# Designing a minibinder against adenylate kinase

This site on a metazoan adenylate kinase posed a problem of mixed chemistry. Leucine, valine and methionine side chains lay among arginines, acids and exposed backbone, so a binder had to cover nonpolar surface while accommodating the polar groups beside it.

Target sequence: MSKPVIFVIGGPGSGKGTQCERIVQKYGFTHLSTGDLLREEVTSGSERGKRLNEIMQSGKLVPLEEVLVLLKNAIEKSGSSKGFLIDGYPREVEQAIRFEKEVAPCTFLLYFDVSDAIMIERLLNRGKTSGRVDDNEETIKKRLATFHEHTTPILNHYGSKVKKIPAERSVDEIFEDVCKCIDEVVGN

Starting binder, 67 residues: GEEELARQIVEVFKQYRYFMTPEEFLEFLDDLKEMAKDSDNPFYKVLYKILSDPDLYSAFMEKIRNQ

Computed backbone of the complex, before any changes:
């Protein structure tokens, strides 16, 4: 029986990180963030990290194949894991198709549904403590517009596999609904 | 030259910014600054200068246009 592989989608400020932490703790899943995997590999001194540094130094884009290899290797390395949360990927439909062809099928997509107004408010509050750049409302609105532009086709592609979670509730209330979705696929 | 390297650095980091949350990106920059500190590579020397000078850093971050 294959382990669940769940794509996690939520805008900046949606609270998906907190939910991912709780899923990891309760179910023994592994949270895989593409940003963290890239950062760790580039700075690791590994043979792949050296190649990514060469790509960076030449001004070239990171090939999608490199991101997929990082995800595949992380999944293979986590043999004791009960399942996987894929965060920050896909960001486009093509990426989702490539992942399912080359790495693993998607069990379902977990979408944390928060209004733009609430996400803007949360991001403005968070930005006051994290740095001087990227903390104005206009920049945040552009980030959310881009998020929706890239996310909507992904949600349409997955259709009934999308589990939309109303996320303007307490962490506990949101987690209860998250657990219902996961319990359906882990044999509860 | 240095000016062309600075342009390449901006384009490269727009790409990494695409794959990362704002928090992950800031951590990435911190890690790369430490990595670049002792490098003889011209790309990393220019990167270190950008990340170490507040005015250059601010201009760099503006060009990245937070995504």
């Amino acid at each position: 029986m294959s382990k669940p592989v769940i794509f996690v989608i939520g805008g900046p400020g949606s609270g998906k990180g907190t939910q991912c932490e709780r899923i990891v703790q309760k179910y023994g899943f592994t949270h895989l963030s593409t940003g963290d995997l890239l950062r760790e590999e580039v700075t690791s001194g590994s043979e792949r990290g050296k190649r990514l540094n060469e790509i960076m130094q030449s001004g070239k884009l990171v090939p999608l194949e490199e991101v997929l290899v990082l995800l595949k290797n992380a999944i293979e390395k986590s043999g004791s894991s009960k399942g996987f949360l894929i965060d920050g990927y896909p960001r486009e439909v093509e990426q989702a198709i490539r992942f399912e062809k080359e790495v693993a099928p998607c069990t379902f997509l977990l979408y944390f549904d928060v209004s733009d107004a609430i996400m803007i408010e949360r991001l403005l509050n968070r930005g006051k403590t994290s740095g001087r750049v990227d903390d104005n409302e206009e920049t945040i609105k552009k980030r959310l517009a881009t998020f929706h532009e890239h996310t909507t086709p992904i949600l349409n592609h997955y259709g009934s596999k999308v589990k939309k979670i109303p996320a303007e509730r307490s962490v506990d209330e949101i987690f209860e609904d998250v657990c219902k979705c996961i319990d359906e696929v882990v044999g509860n | 030259g240095e000016e062309e390297l600075a342009r390449q650095i901006v384009e490269v980091f727009k790409q990494y910014r695409y794959f990362m949350t704002p928090e992950e990106f800031l951590e990435f920059l911190d890690d790369l600054k430490e990595m670049a500190k002792d490098s003889d590579n011209p790309f990393y020397k220019v990167l270190y200068k950008i990340l170490s000078d507040p005015d250059l850093y601010s201009a760099f971050m503006e060009k990245i246009r937070n995504q």

The structures and outcomes here were computed rather than measured, so every effect on binding is a prediction.

The starting design met the target mainly through helices 1 and 2, with further contacts from helix 3 and the loops. Each round mutated the best design so far, called the baseline, and was judged against it.

## The Asp36 edge and the face of helix 1

In round 1, the predicted outcome of Glu24Gln for engagement of the target was an improvement. On binder helix 2, Glu24 had hydrogen-bonded to the target's Ser33 while holding a negative charge close to its Asp36. Glutamine kept the Ser33 bond, added one to Asp36 and rested against target Gly35. The neutral amide probably helped by turning a repulsive neighbor into a partner. Binder Tyr44 also gained contact with target Met56, and Gln24 joined the baseline.

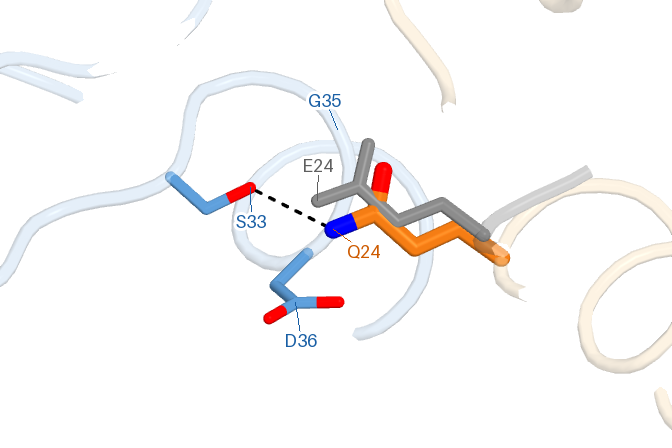
Glu24Gln beside target Ser33, Gly35 and Asp36, with the old side chain gray, the new one orange and target residues blue. Dashes in these pictures mark polar contacts in a single prediction; the text follows the consensus of the predictions, so the two can differ.

For the Arg17Tyr variant of round 2, the interface was predicted to bind worse. Arg17, on helix 1, had no steady partner in the baseline, and tyrosine only grazed the target's Arg143. These contacts did not explain the loss, and arginine stayed.

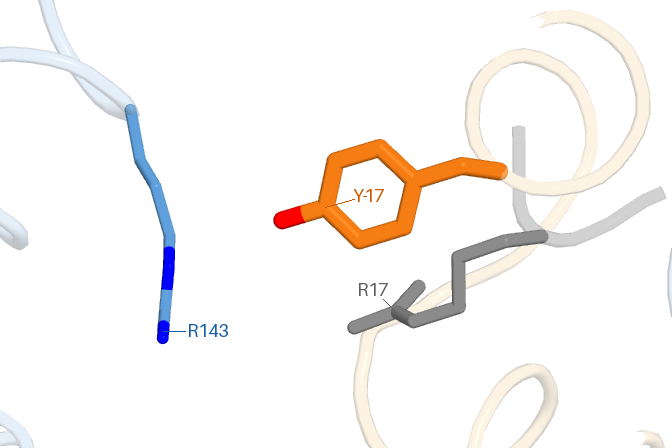
Arg17Tyr shown with target Arg143.

As I read the predictions, Phe13Asn in round 3 was a large loss for binding. The helix 1 phenylalanine had lain against target Met56, and with asparagine the binder could no longer be placed with confidence. A small polar amide was presumably a poor substitute for an aromatic ring against methionine. Phe13 was retained.

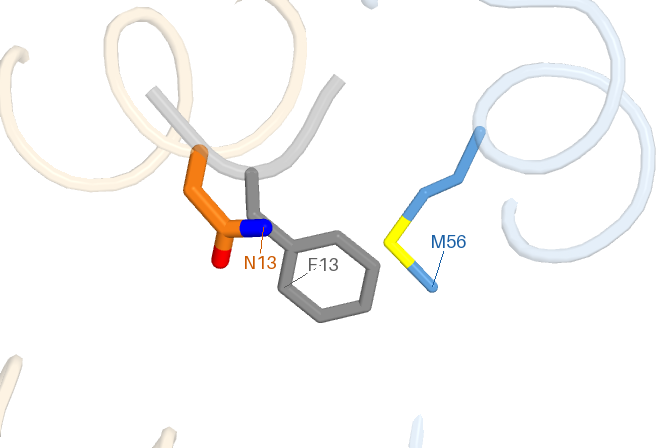
Phe13Asn shown with target Met56.

Round 4 combined Gln8Met, Val12Asn and Phe19Ile, which were predicted to render the binder far less potent at binding than the baseline. On helix 1, Gln8 and Val12 had touched target Gly59. Phe19 had nestled among the target's Thr34, Leu38 and Val67, with a backbone hydrogen bond to its Gly35. The variant had no reliable bound arrangement and was dropped, with the blame unresolved among its mutations.

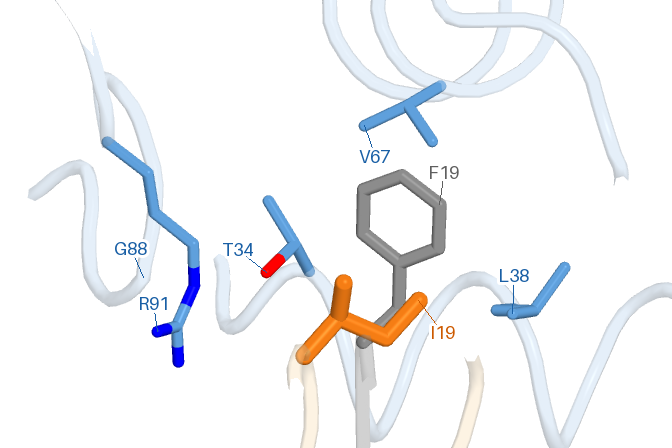
Phe19Ile among target Thr34, Leu38, Val67, Gly88 and Arg91.

## Helices 2 and 3 and the target's Arg39

In round 5, the computed outcome of Gln8Gly, Phe28Trp and Phe43Leu was a large loss. Gln8 had met target Gly59, Phe28 on helix 2 had covered target Arg39, Val42 and Met56, and Phe43 on helix 3 had covered target Met56, Gln57 and Gly59. No convincing complex emerged, and the set was discarded. Glycine might have loosened helix 1, or the resized side chains might have fitted poorly.

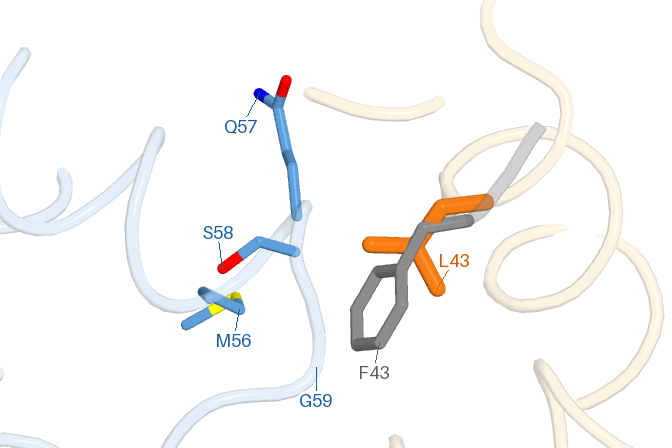
Phe43Leu, with the variant laid onto the earlier design's pose, beside target Met56, Gln57, Ser58 and Gly59.

With Val12Leu, Gln24Lys and Met35Tyr in round 6, the interface was expected to bind far worse. The mutations enlarged Val12 beside target Gly59 and binder Met35 beside target Thr43, and replaced the amide that had bonded to target Ser33 and Asp36. Lysine might have seemed a natural partner for that aspartate, but the binder's placement was too uncertain to show any pairing. The baseline stood.

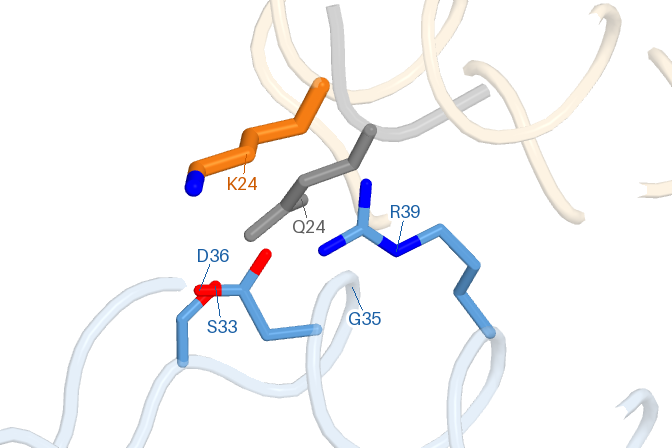
Gln24Lys near target Ser33, Gly35, Asp36 and Arg39.

To my eye, Glu27Met in round 7 was roughly a non-event for predicted binding. Glu27, on helix 2, had both leaned on the target's Arg39 and formed a salt bridge with it. Methionine kept only the packing, suggesting that the bridge contributed little or that nonpolar contact made up for it. With no clear gain, Glu27 remained.

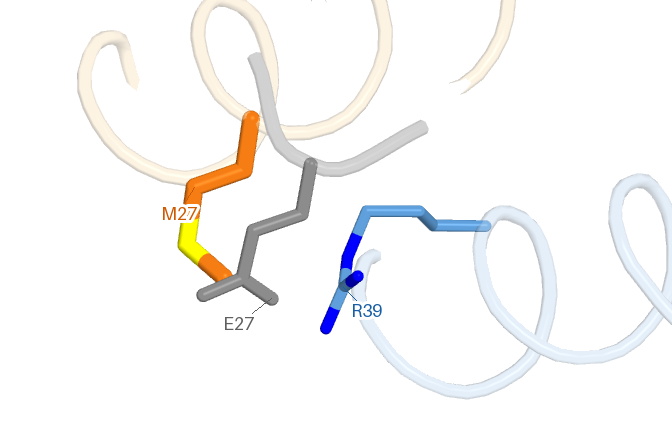
Glu27Met beside target Arg39.

Asp31Ser, in round 8, left the modeled binder less potent at binding than the baseline. One helical turn beyond Glu27, Asp31 had formed a salt bridge with target Arg39 and touched target Thr43. Serine reached Arg39 but supplied neither of those interactions. Negative charge seemed to matter more here than at position 27, and the aspartate was kept.

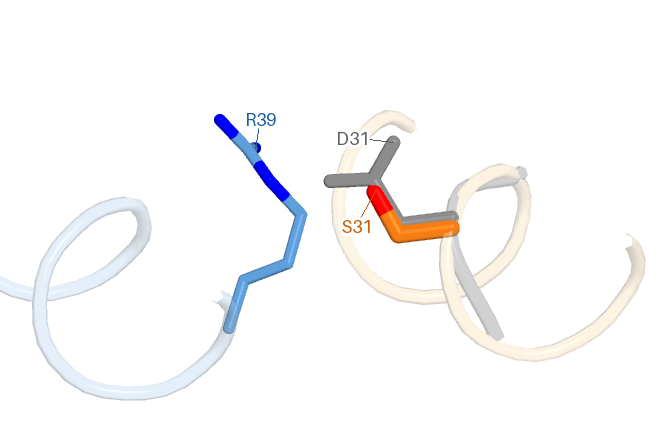
Asp31Ser beside target Arg39, with the old binder laid onto the new pose.

## Helix 1 against the target's loops

In round 9, the predicted result of Tyr18Gln was a large loss of engagement. Tyr18 had lain against the target's Arg91 and hydrogen-bonded to it through the binder backbone. Glutamine also touched and bonded to Arg91, so the contacts alone hardly explained the size of the drop. A broad ring may have supported the arginine better than a flexible amide could. Tyrosine stayed.

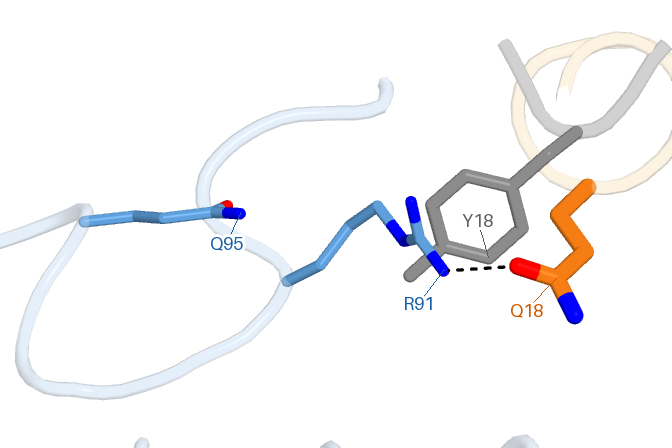
Tyr18Gln with target Arg91 and Gln95.

For Tyr16Ala in round 10, the interface was computed to bind far worse. Tyr16 had spanned a nonpolar patch formed by the target's Leu38, Val42, Met56 and Val62. Alanine's methyl group probably left that patch uncovered, although no dependable complex was available to inspect. The mutation was rejected.

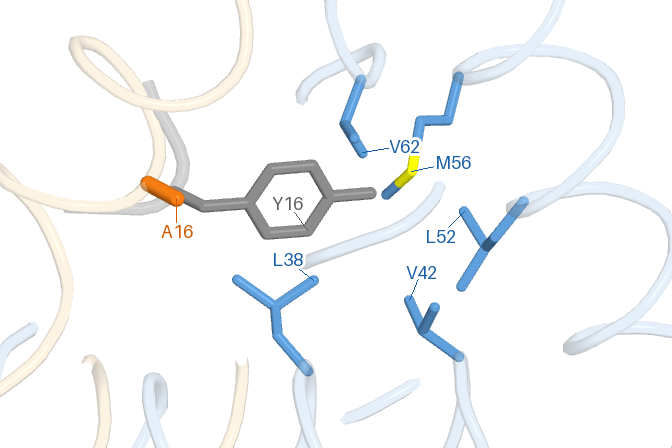
Tyr16Ala, with the variant laid onto the earlier design's pose, among target Leu38, Val42, Leu52, Met56 and Val62.

I read Gln15Tyr, Phe19Tyr and Leu32Pro, in round 11, as a large predicted loss for binding. Gln15 had hydrogen-bonded to the backbone of target Val62, Phe19 had occupied the pocket by target Leu38, and Leu32 had touched target Met56. The variant found no trustworthy position and was set aside. Proline could have disrupted helix 2, but either new tyrosine could also have contributed.

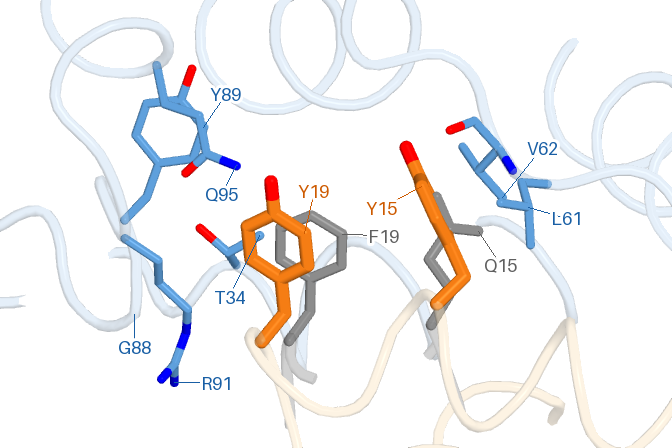
Phe19Tyr and Gln15Tyr, with the variant laid onto the earlier design's pose, near target Thr34, Leu61, Val62, Gly88, Tyr89, Arg91 and Gln95.

Gln8Leu, in round 12, was predicted to make the binder far less potent at binding. Gln8 had merely rested on target Gly59, yet leucine left the binding arrangement uncertain, an effect that so modest a contact did not explain. Gln8 was retained, and its replacement became a plausible contributor to the losses in rounds 4 and 5.

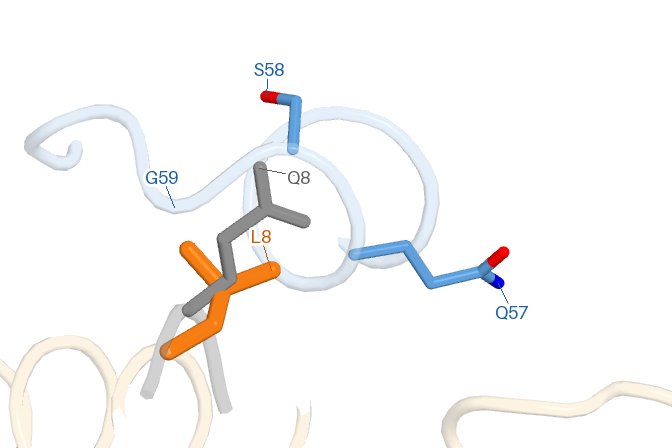
Gln8Leu near target Gln57, Ser58 and Gly59.

In round 13, the modeled outcome of Val12Glu, Phe19Met and Asp31Tyr was a large loss. Together they put a charge where valine had met target Gly59, removed the ring beside target Leu38 and Val67, and took away an acid paired with target Arg39. Any of these could have hurt, and no credible complex remained. None was carried forward.

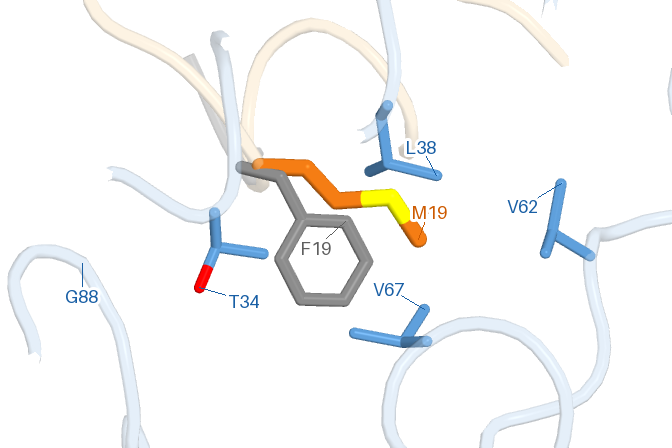
Phe19Met, with the variant laid onto the earlier design's pose, among target Thr34, Leu38, Val62, Val67 and Gly88.

## The target surface around Met56, Arg39 and Leu38

For Phe43Asn in round 14, the interface was predicted to bind better. The helix 3 ring had covered target Met56, Gln57 and Gly59, whereas asparagine kept Met56 and hydrogen-bonded to target Asn53. Helix 1 changed partners too. Binder Ile9, Val12 and Phe13 gained target Met56, Ile55 and Leu52 respectively, while Gln8 and Val12 left Gly59 and Phe13 left Met56. Either the new bond or this repacking could have supplied the gain. Asn43 entered the baseline.

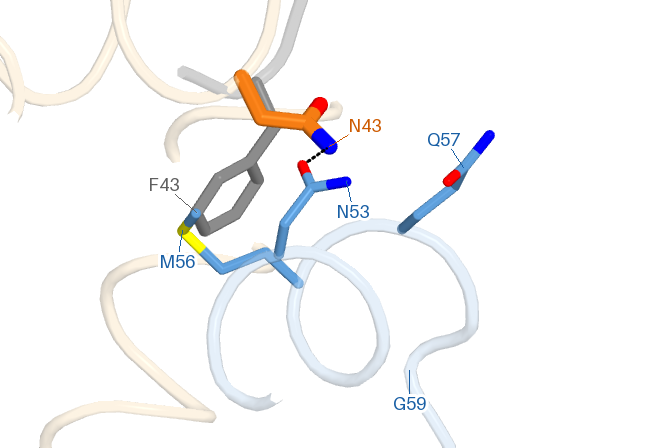
Phe43Asn with target Asn53, Met56, Gln57 and Gly59.

The way I saw it, Glu27Lys in round 15 was a large loss for computed binding. Lysine still lay against target Arg39, but like charges replaced the salt bridge. Elsewhere, binder Glu23 gained contact with target Arg126, and binder Tyr44 lost its packing against target Asn53. Since neutral methionine had been tolerated, repulsion was a likelier cause than the missing bridge. Glu27 stayed.

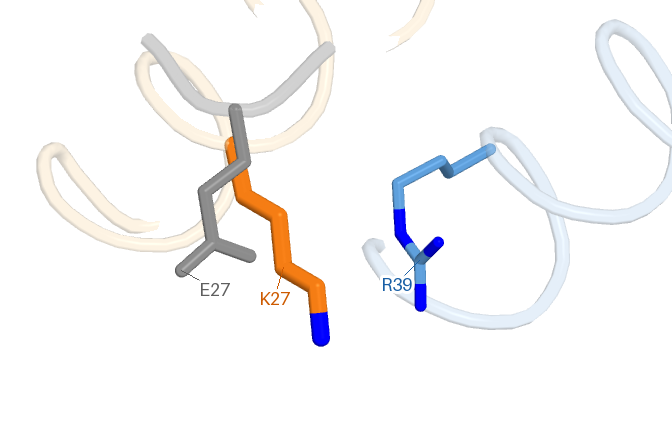
Glu27Lys beside target Arg39.

Round 16 brought Phe19Trp, Asp31Glu and Asn43Phe, which together were predicted to render the binder more potent at binding than the baseline. Trp19 kept the target's Thr34, Leu38, Leu64 and Val67 and reached its Tyr89 and Arg91, giving up target Pro63 and the backbone bonds to Thr34 and Gly35. Glu31 preserved the salt bridge to target Arg39 and the contact with target Thr43, and also packed along the arginine.

The restored Phe43 lay on target Met56 and Gln57, and helix 1 resumed its earlier contacts with target Gly59 and Met56. The larger ring and longer acid plausibly covered more surface, but no mutation could be credited alone, nor was the reversal at position 43 shown to help. All three were carried forward.

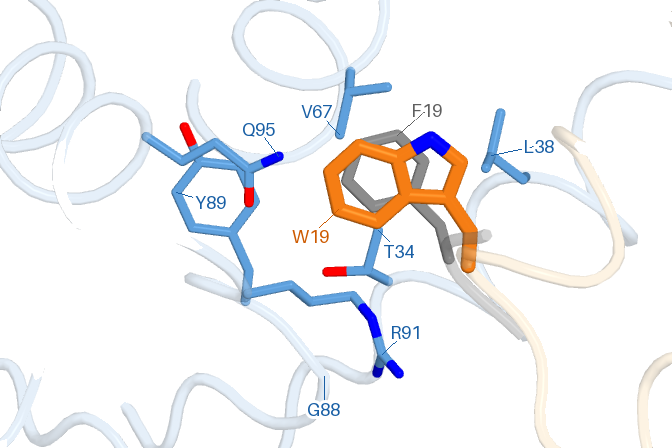
Phe19Trp among target Thr34, Leu38, Val67, Gly88, Tyr89, Arg91 and Gln95.

In round 17, the predicted outcome of Phe28Glu was a large loss. Phe28 had stretched across the target's Arg39, Val42, Thr43 and Met56. Glutamate formed a salt bridge with Arg39 but approached the negative charge of target Asp36, and the binder shifted. Its Gln8 and Val12 left target Gly59 and its Phe13 left Met56, while Gln8 met target Gln57 and binder Glu11 met both Gln57 and Gly59. The new bridge apparently could not repay the lost packing and added repulsion, so Phe28 remained.

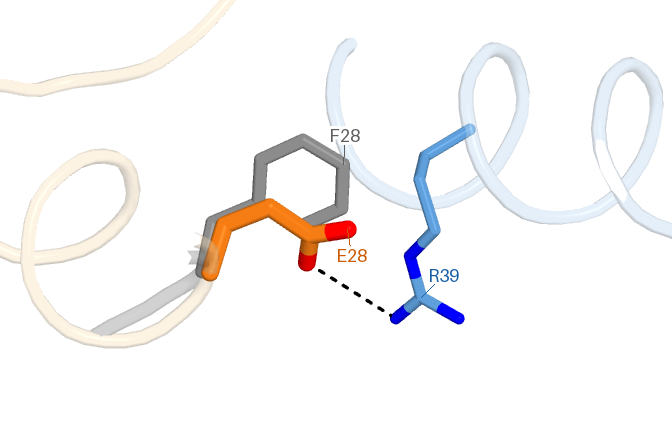
Phe28Glu beside target Arg39, with the old binder laid onto the new pose.

For Gln15Ile in round 18, the interface was expected to bind worse. Isoleucine kept helix 1 against target Leu61 and Val62 but could not hydrogen-bond to the Val62 backbone, which probably accounted for some of the loss. Binder Gln24 and Phe28 also lost packing against target Asp36 and Met56, respectively. Gln15 was kept.

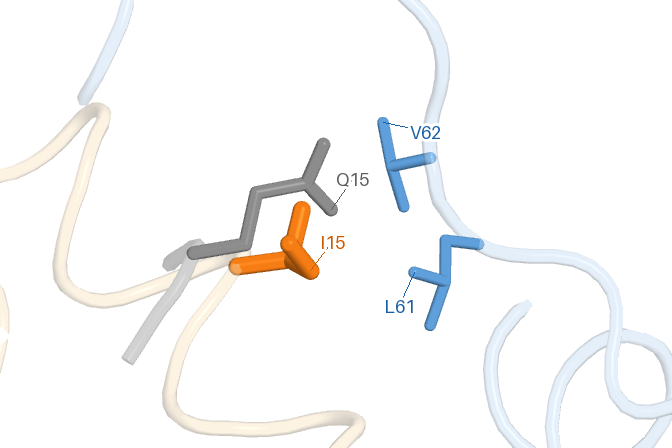
Gln15Ile with target Leu61 and Val62.

## The whole interface

The best design came from round 16 and differed from the start by Phe19Trp, Glu24Gln and Asp31Glu. It was predicted to bind far better than the starting design, with a confidently modeled interface.

Final sequence: GEEELARQIVEVFKQYRYWMTPEQFLEFLDELKEMAKDSDNPFYKVLYKILSDPDLYSAFMEKIRNQ

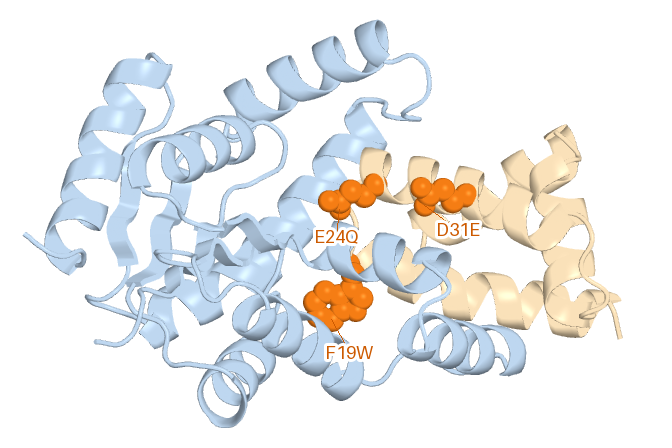
The final complex, with the target pale blue, the binder pale orange and side chains that differ from the start as orange spheres.

The predictions favored aromatic side chains at the heart of the interface: binder Phe13, Tyr16 and Phe28 around target Met56, and Tyr18 against target Arg91. Tryptophan at binder position 19 was favored as part of a combination that included Glu31. Position 43 was more open, since asparagine helped alone and phenylalanine appeared in the best design.

Around those rings, the favored polar residues mostly had specific partners: neutral Gln24 for target Ser33 and Asp36, Gln15 for the backbone of target Val62, and an acid at position 31 for target Arg39. Binder Gln8 and Arg17 were worth preserving for less evident reasons. The final salt bridges from binder Glu23, Asp30 and Arg65 to target Arg126, Arg132 and Asp134, respectively, went untested.

The predictions argued against exchanging the rings at binder positions 13, 16, 18 and 28 for small or polar side chains, and against giving up Gln15's hydrogen bond for nonpolar packing. They also disfavored an acid at position 24 beside the target's Asp36, or a positive charge at position 27 beside its Arg39.